Mutating a nanobody against an esterase/lipase family protein

The starting design was a nanobody modelled against an esterase/lipase family protein from Candidatus Binatus sp. All structures and outcomes described here were computed, and none was measured in an experiment.

Target: MNSKTLIAEIAAAGALIGSYPLDWLVKRGEPYFSAPASEPVILIHGFGGSRANLLALAAYLRLAGFDNLSYLEYPRWQSIDDSAAHLGRIVEGKSGAKGAHLIGHSLGGTVARRYAAGAPKGAVRSLVTLGSPYSYGQRSPAEIGIFGDDDPVVPAPIEALITRSAFARIVTLHEVGHLALIFHPEALRIIGTELRANRVPGSNAAAD

Starting design: EVQLVESGGGLVQAGGSLRLSCVASGIPISTHLIAWYRQPPGNERDWVATIFSKNTKYADSVKGRFTVSRDNAKNTLYLQMNSLEPEDTATYYCWDNFNRIWGQGTLVTVSS

Predicted structure:
Amino acid sequence: MNSKTLIAEIAAAGALIGSYPLDWLVKRGEPYFSAPASEPVILIHGFGGSRANLLALAAYLRLAGFDNLSYLEYPRWQSIDDSAAHLGRIVEGKSGAKGAHLIGHSLGGTVARRYAAGAPKGAVRSLVTLGSPYSYGQRSPAEIGIFGDDDPVVPAPIEALITRSAFARIVTLHEVGHLALIFHPEALRIIGTELRANRVPGSNAAAD
Amino acid sequence: EVQLVESGGGLVQAGGSLRLSCVASGIPISTHLIAWYRQPPGNERDWVATIFSKNTKYADSVKGRFTVSRDNAKNTLYLQMNSLEPEDTATYYCWDNFNRIWGQGTLVTVSS
Repeated sequence: MNSKTLIAEIAAAGALIGSYPLDWLVKRGEPYFSAPASEPVILIHGFGGSRANLLALAAYLRLAGFDNLSYLEYPRWQSIDDSAAHLGRIVEGKSGAKGAHLIGHSLGGTVARRYAAGAPKGAVRSLVTLGSPYSYGQRSPAEIGIFGDDDPVVPAPIEALITRSAFARIVTLHEVGHLALIFHPEALRIIGTELRANRVPGSNAAAD
Repeated sequence: EVQLVESGGGLVQAGGSLRLSCVASGIPISTHLIAWYRQPPGNERDWVATIFSKNTKYADSVKGRFTVSRDNAKNTLYLQMNSLEPEDTATYYCWDNFNRIWGQGTLVTVSS
């Protein structure tokens, strides 16, 4: 990771921590009166992480009108298969017939892809991955892969992209490393656009 | 609006060379996976070459003869085609993976 990338991550973490009381206050002061819950959005952290890695993404999604957020948290010792099975229980418990949107960072994207490869039709409405290697899973109808072009951990492998080009939609972000991806404004914009495009028709209550 | 416009096609004798251009608008070509495909008369589109980030890859049939490059300042992708063979006769397209957008194509005819 280059020093600009590391500095950007430290700055982003500091900004996230400083904004945490605001997020807490907004949730505390806002009773949940929106229309019946839309399909859930499930956020999956990377290796050794926690939901704290995803708080800025969650805040963005709430501001964009996605108010049905959940997290998969998994210990670093848990296998990808067991983590994908855990994700499946969350999807089954939260999505009903509507399916779920999945957003995974790094190993979390690999977990989401593993689940999606075996998921029932309609269970996964969107799959967006951030800095996640293409070594597992099957195509999902809505897979978007976002990579940092300064990411020293997960470079975008062109060979895997050739075989997946009809199904995976991919992009790099300029001068972005592995962690800054989940705070990057363009990554957030792409995520918001994709989730909105794949909502169940008539389920726009969270955005409205 | 995303658009891709190919140019540089034409008639060339076997063994000759051509350089195709693909000018992009609405996207920065430097951050997208852009590929060249070709469609021989009466056939399906075949993959030719891909550029993404710092990496390029080529179909076996064109390796060593074709080179992909780009000019980020002009937002333009190039396909340099050398040692052309009659089997290279096709309409050549560029394709943006992210938006699933094709250009209109440019016809290359290689005469023997």

Numbering is sequential along each chain, with no antibody scheme. Residues named here up to position 100 are the binder's, and those from 141 onward are the target's.

The nanobody sat against the target strand running from Arg169 to Thr172 and the loops nearby. In CDR1, Thr31 paired its backbone with Thr172, and Leu33 rested on Leu161 and Ile170. In CDR2, Phe52 covered Ala156 and Ile170 through Thr172, while Thr50, Asn55 and Lys57 joined framework Trp47 along the loop from Ile158 to Ile162. In CDR3, Phe98 lay against Ile144 and the strand. Asn97 hydrogen-bonded to the backbone of Ala168 and Ile170, and Arg100 to that of Ala166 and Phe167.

Design 1, Asn97→Ile, was predicted to bind far more weakly than the start, which remained the running best. It could not be placed reliably on the target, so its contacts were unknown. Isoleucine has no polar side-chain group, and losing the amide's bonds to the target backbone was the likely cost.

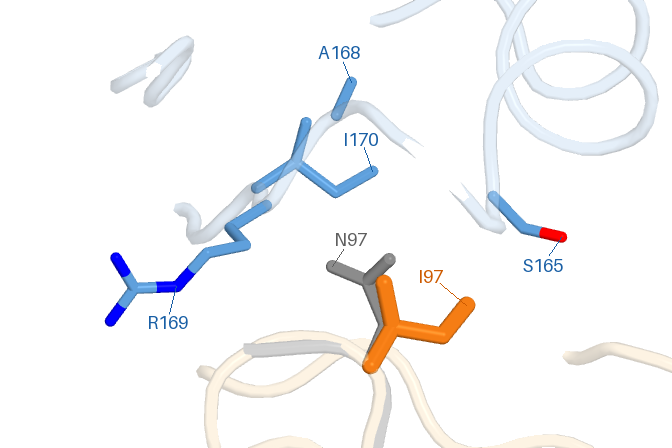
Asn97→Ile laid onto the earlier pose, with the old side chain gray, the new one orange and target Ser165, Ala168, Arg169 and Ile170 blue. The close-ups each come from a single predicted structure, whose polar contacts are dashed; the description keeps to bonds found in a majority of the models.

Design 2, Thr31→Asn/Thr56→Phe, came out behind the start in the prediction and was dropped. Thr31 had fitted against target Thr172, whereas Thr56 had only grazed Ile158. Threonine favors an extended backbone, so asparagine may have disturbed the pairing, but there was no dependable pose and neither mutation was tested alone.

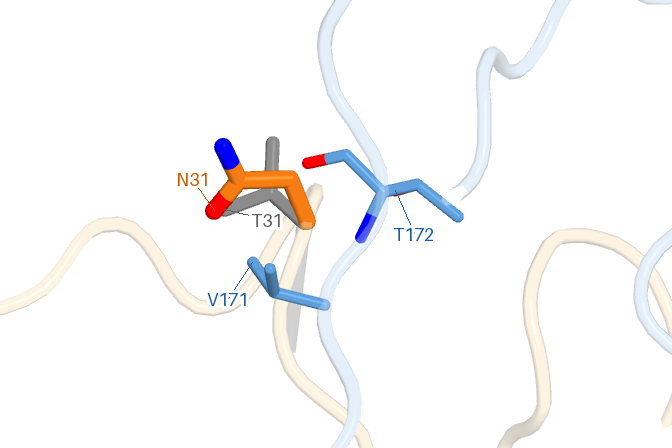
Thr31→Asn laid onto the earlier pose, beside target Val171 and Thr172.

With Leu33→Trp/Phe98→Lys, design 3 had much weaker predicted binding and was also dropped. Its placement was uncertain. Both original side chains had met hydrophobic parts of the target. Tryptophan could have crowded Leu161 and Ile170, and lysine would have brought a charge to the nonpolar patch around Ile144 and Val171.

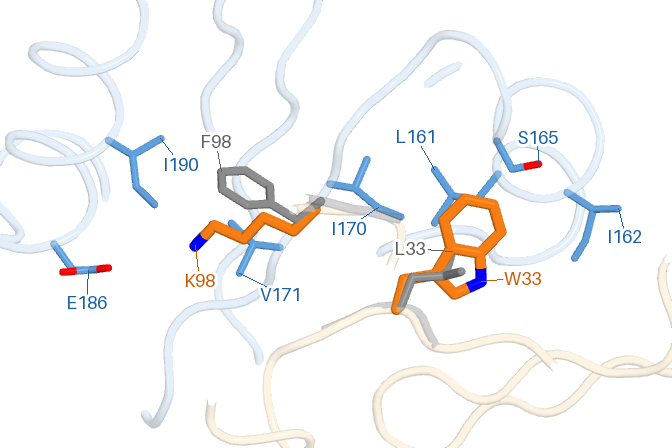
Leu33→Trp/Phe98→Lys laid onto the earlier pose, near target Leu161, Ile162, Ile170 and Val171.

Design 4, Leu33→Ser/Asn55→Gln, was predicted to bind more tightly and became the running best. Ser33 kept the contact with target Leu161 but lost Ile170. Gln55, one methylene longer than asparagine, stayed against Ile158 and added a hydrogen bond to the Ala156 backbone. Elsewhere, Lys57 picked up Ile158, Asn97 picked up Leu161, and Phe98 lost Ile170. The new bond was a plausible source of the gain, though the two mutations were not separated.

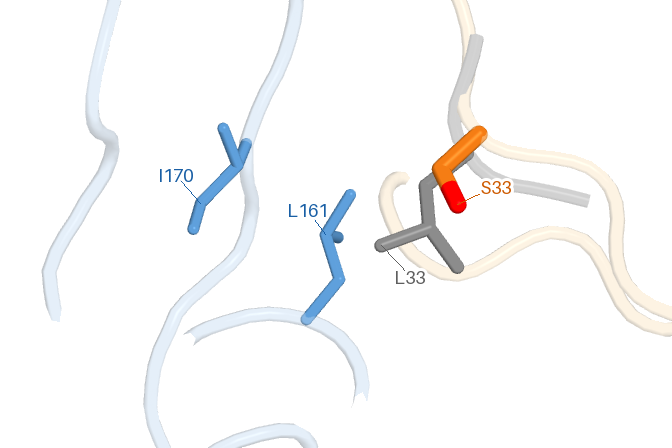
Leu33→Ser beside target Leu161 and Ile170.

Design 5 added Ser30→Thr/Phe52→Leu and came out ahead in the prediction, so both mutations were carried forward. Position 30 only brushed target Thr172 with either side chain. Leu52 gave up Val171 and gained Pro157, while keeping Ala156, Ile158, Leu161, Ile170 and Thr172. A smaller, branched hydrophobe may have fitted better between loop and strand, although Thr30 could also have contributed.

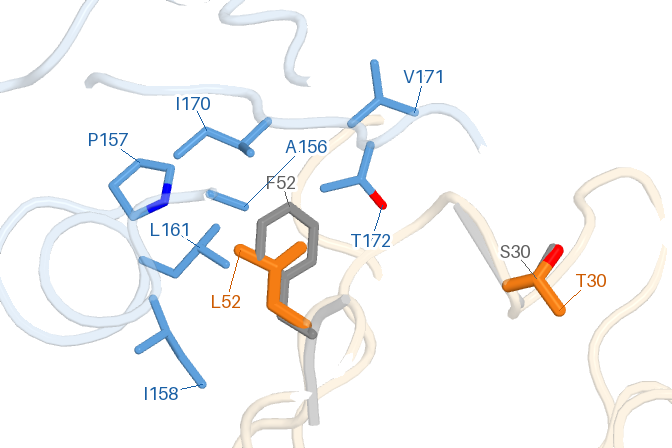
Ser30→Thr/Phe52→Leu with target Ala156, Pro157, Ile158, Ile170 and Thr172.

Predicted binding was weaker for design 6, Ser53→Ala/Asn97→Phe, leaving design 5 as the running best. Ala53 stayed on target Thr172 and also touched Asp149. Phe97 kept the Leu161 contact but lost the hydrogen bonds to Ala168 and Ile170. Together with design 1, this suggested that the target backbone there needed a polar partner.

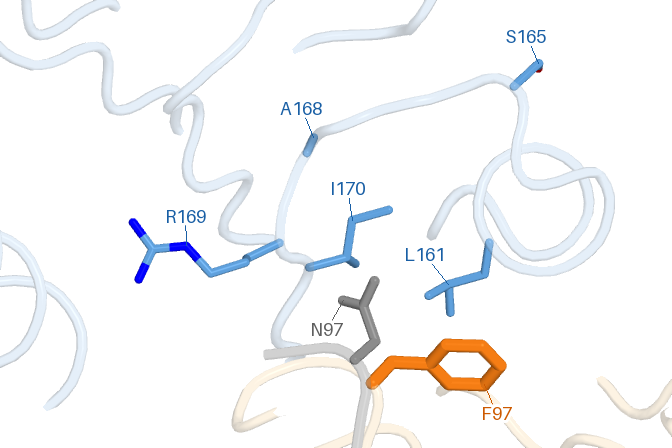
Asn97→Phe with target Leu161, Ala168, Arg169 and Ile170.

Design 7, Ser33→Leu, had stronger predicted binding and became the running best. The restored leucine only skimmed target Ile170, and positions 33, 52 and 97 all lost contact with Leu161. However, Thr31 gained a backbone hydrogen bond to Thr172, and Arg100 reached the backbone of Pro141. Leucine may therefore have helped indirectly, by adjusting how the nanobody sat. The result also pointed to Gln55 as the useful half of design 4, though the surrounding sequence had since changed.

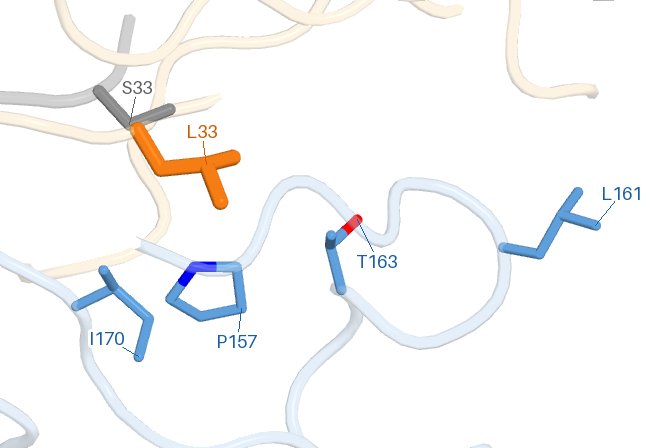
Ser33→Leu with target Pro157, Leu161, Thr163 and Ile170.

Design 8, Arg100→Trp, came out far behind design 7 in the prediction and was not kept. Arginine had hydrogen-bonded to the backbone of target Pro141 and Phe167. Tryptophan merely lay against Phe167, and added packing between Lys57 and Glu159 did not compensate. Arginine's long reach and multiple hydrogen-bond donors probably let it bridge the two target loops as a rigid ring could not.

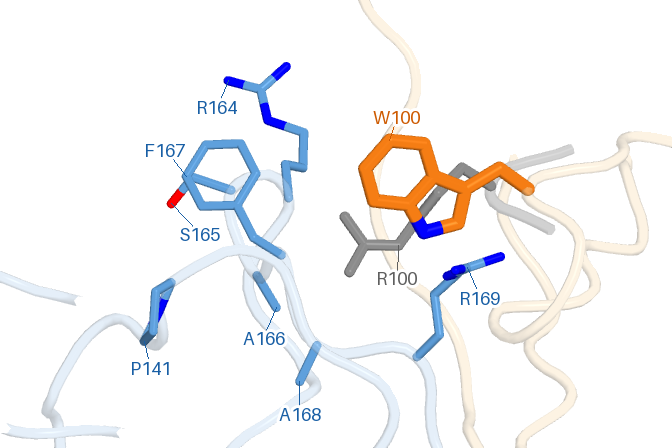
Arg100→Trp with target Pro141 and Arg164 through Arg169.

In design 9, Trp95→Tyr/Arg100→Gly, predicted binding was far weaker, and the running best stood. Tyr95 met target Leu161, where tryptophan had made no consistent contact. Gly100, lacking a side chain, lost arginine's hydrogen bonds, and Ser53 no longer packed against Thr172. Given design 8, the missing arginine was the likelier cause.

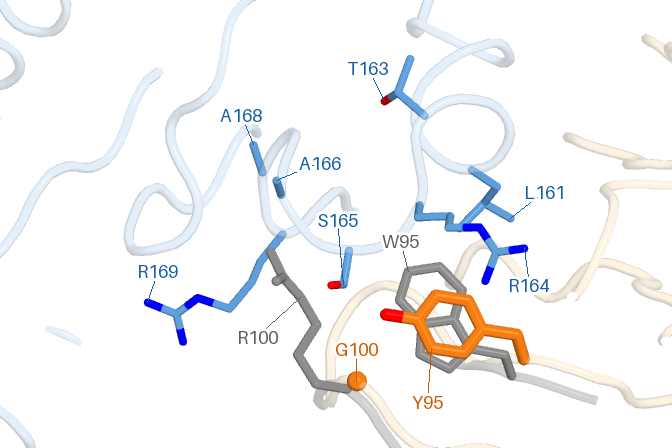
Trp95→Tyr/Arg100→Gly with target Leu161, Ser165, Ala166 and Arg169.

Design 10, Lys57→Ala/Phe98→Leu, was predicted to bind much more weakly and was discarded. Lys57 had lain along target Ile158 and formed a salt bridge with Glu159, whereas alanine touched only Ile162. Leu98 retained Ile144 and Val171 but lost Arg169, and Arg100 lost its bond to Pro141. Either the missing charge or the missing ring could have mattered.

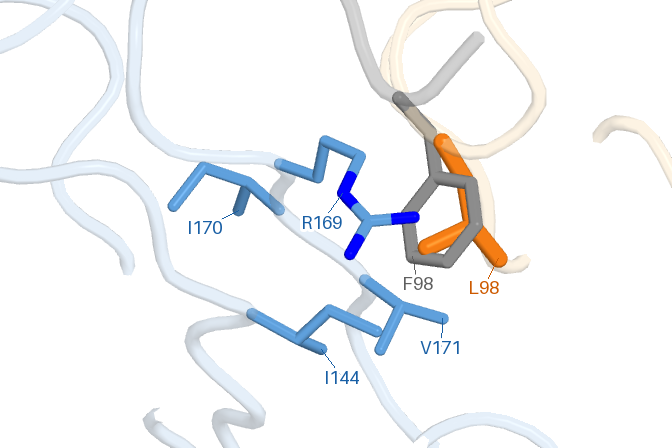
Phe98→Leu with target Ile144, Arg169, Ile170 and Val171.

Phe98→Ile/Arg100→Lys put design 11 far behind the running best in the prediction. No trustworthy pose emerged, so contacts could not explain the result. Preserving hydrophobicity at 98 and positive charge at 100 was not enough, which suggested that the flat ring, the guanidinium group or both were important.

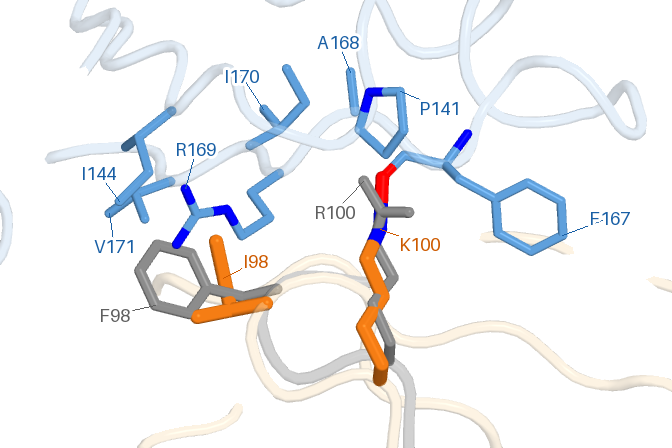
Phe98→Ile/Arg100→Lys with target Pro141, Ile144, Phe167, Arg169 and Val171.

Design 12, Thr30→Lys/Ser53→Val, had weaker predicted binding and was set aside. Lys30 remained peripheral, with glancing contacts to target Thr172 and His174. In the running best, the Ser53 hydroxyl hydrogen-bonded to Asp149, and valine replaced that bond with nonpolar contact, probably a poor match for a carboxylate. The salt bridge from binder Lys54 to target Asp150 also disappeared, as did the bond from Arg100 to Pro141.

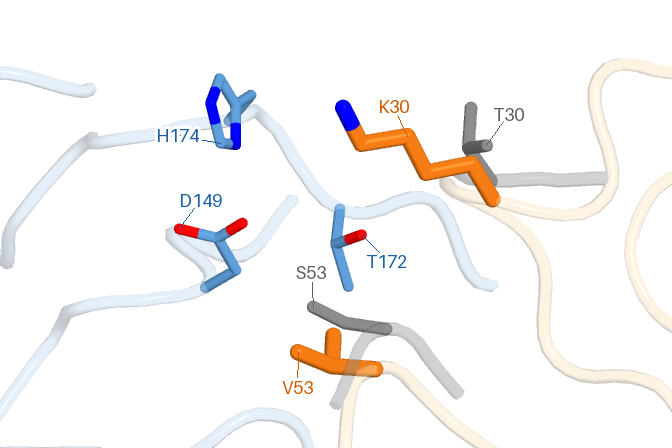
Thr30→Lys/Ser53→Val with target Asp149, Thr172 and His174.

Design 13, Leu33→Ile/Thr50→Gln, came out behind in the prediction and was not carried forward. Ile33 made fuller contact with target Ile170, and Gln50 added a hydrogen bond to the Ile158 backbone. New bonds also linked Thr30 to His174 and the Phe98 backbone to Arg169. Against this, Leu52 lost Ile170, Ser53 lost Thr172, and the Lys54 salt bridge broke. Those losses in CDR2 may have outweighed the gains.

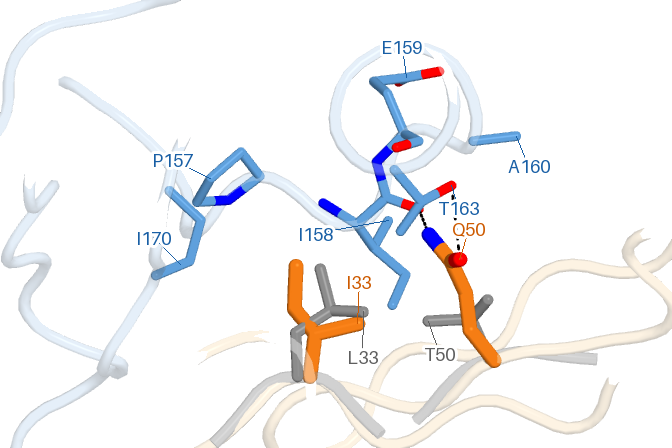
Leu33→Ile/Thr50→Gln with target Pro157, Ile158, Glu159 and Ile170.

For design 14, Thr31→Ser/Leu52→Trp, predicted binding was much weaker than for the running best. Ser31 preserved the backbone pairing with target Thr172 but lost the other hydrogen bond and the packing there. Trp52 touched Ala156 and Ile158 but no longer Pro157, Ile170 or Thr172. The indole may have been too bulky to settle between loop and strand, although both mutations reduced contact with the strand.

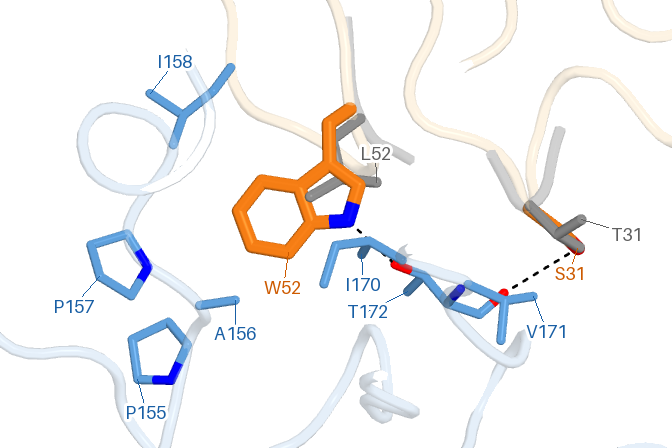
Thr31→Ser/Leu52→Trp with target Ala156, Pro157, Ile158, Ile170 and Thr172.

Design 15, Thr56→Ile/Arg100→Gln, was predicted to bind more weakly and was dropped. Position 56 scarcely met target Ile158 before or after. Gln100 only grazed Arg169 and made none of arginine's backbone bonds. Glutamine can donate hydrogen bonds, but it was perhaps too short to reach Pro141 and Phe167.

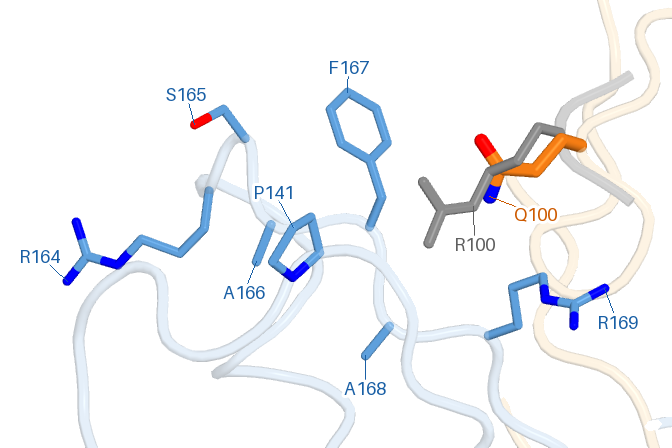
Arg100→Gln with target Pro141, Phe167, Ala168 and Arg169.

Design 16, Lys57→Trp, came out far behind the running best in the prediction. Tryptophan still lay on target Ile158 but could not replace the salt bridge to Glu159. Leu52 and Gln55 both lost their contacts with Ala156, and Thr31 lost a hydrogen bond to Thr172. This single mutation suggested that lysine's charge, its slender shape or both helped seat CDR2.

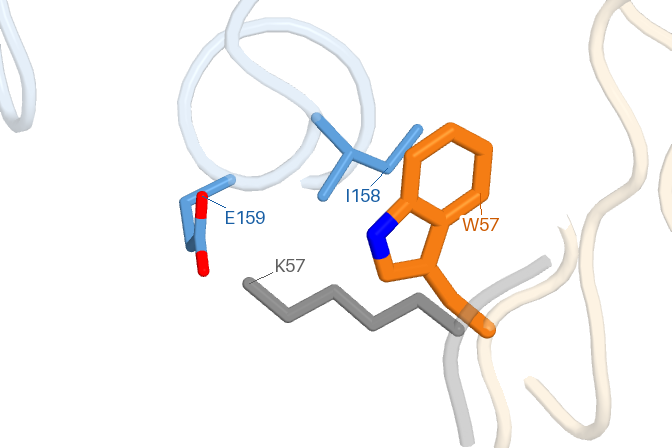
Lys57→Trp with target Ile158 and Glu159.

Design 7 was the best overall. It differed from the start by Ser30→Thr/Phe52→Leu/Asn55→Gln, with Leu33 restored. Its predicted binding was far stronger than the start's, and its interface was modelled with moderate confidence.

Final design: EVQLVESGGGLVQAGGSLRLSCVASGIPITTHLIAWYRQPPGNERDWVATILSKQTKYADSVKGRFTVSRDNAKNTLYLQMNSLEPEDTATYYCWDNFNRIWGQGTLVTVSS

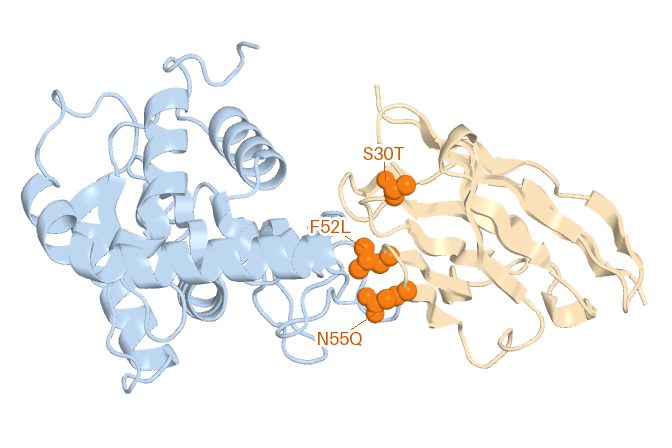
The final complex, with the target pale blue, the binder pale orange and the side chains that differ from the start as orange spheres.

The predictions favored a binder that supplied hydrogen-bond partners to this target's backbone: Thr31 paired with Thr172, a long amide at 55 for Ala156, asparagine at 97 for Ala168 and Ile170, and arginine at 100 for Pro141 and Phe167. They also favored designs with a medium-sized hydrophobe at 52 between loop and strand, phenylalanine at 98 over Ile144, Arg169 and Val171, and leucine over serine at 33. The target's acidic Asp149, Asp150 and Glu159 were met by a small hydroxyl at 53 and lysines at 54 and 57.

The changes to avoid, according to the predictions, were hydrophobic side chains at 97 and replacement of Arg100 or Lys57, each supported by a single mutation as well as paired ones. Paired mutations alone argued, less firmly, against tryptophan at 52, nonpolar side chains at 53, and giving up Thr31 or the ring of Phe98.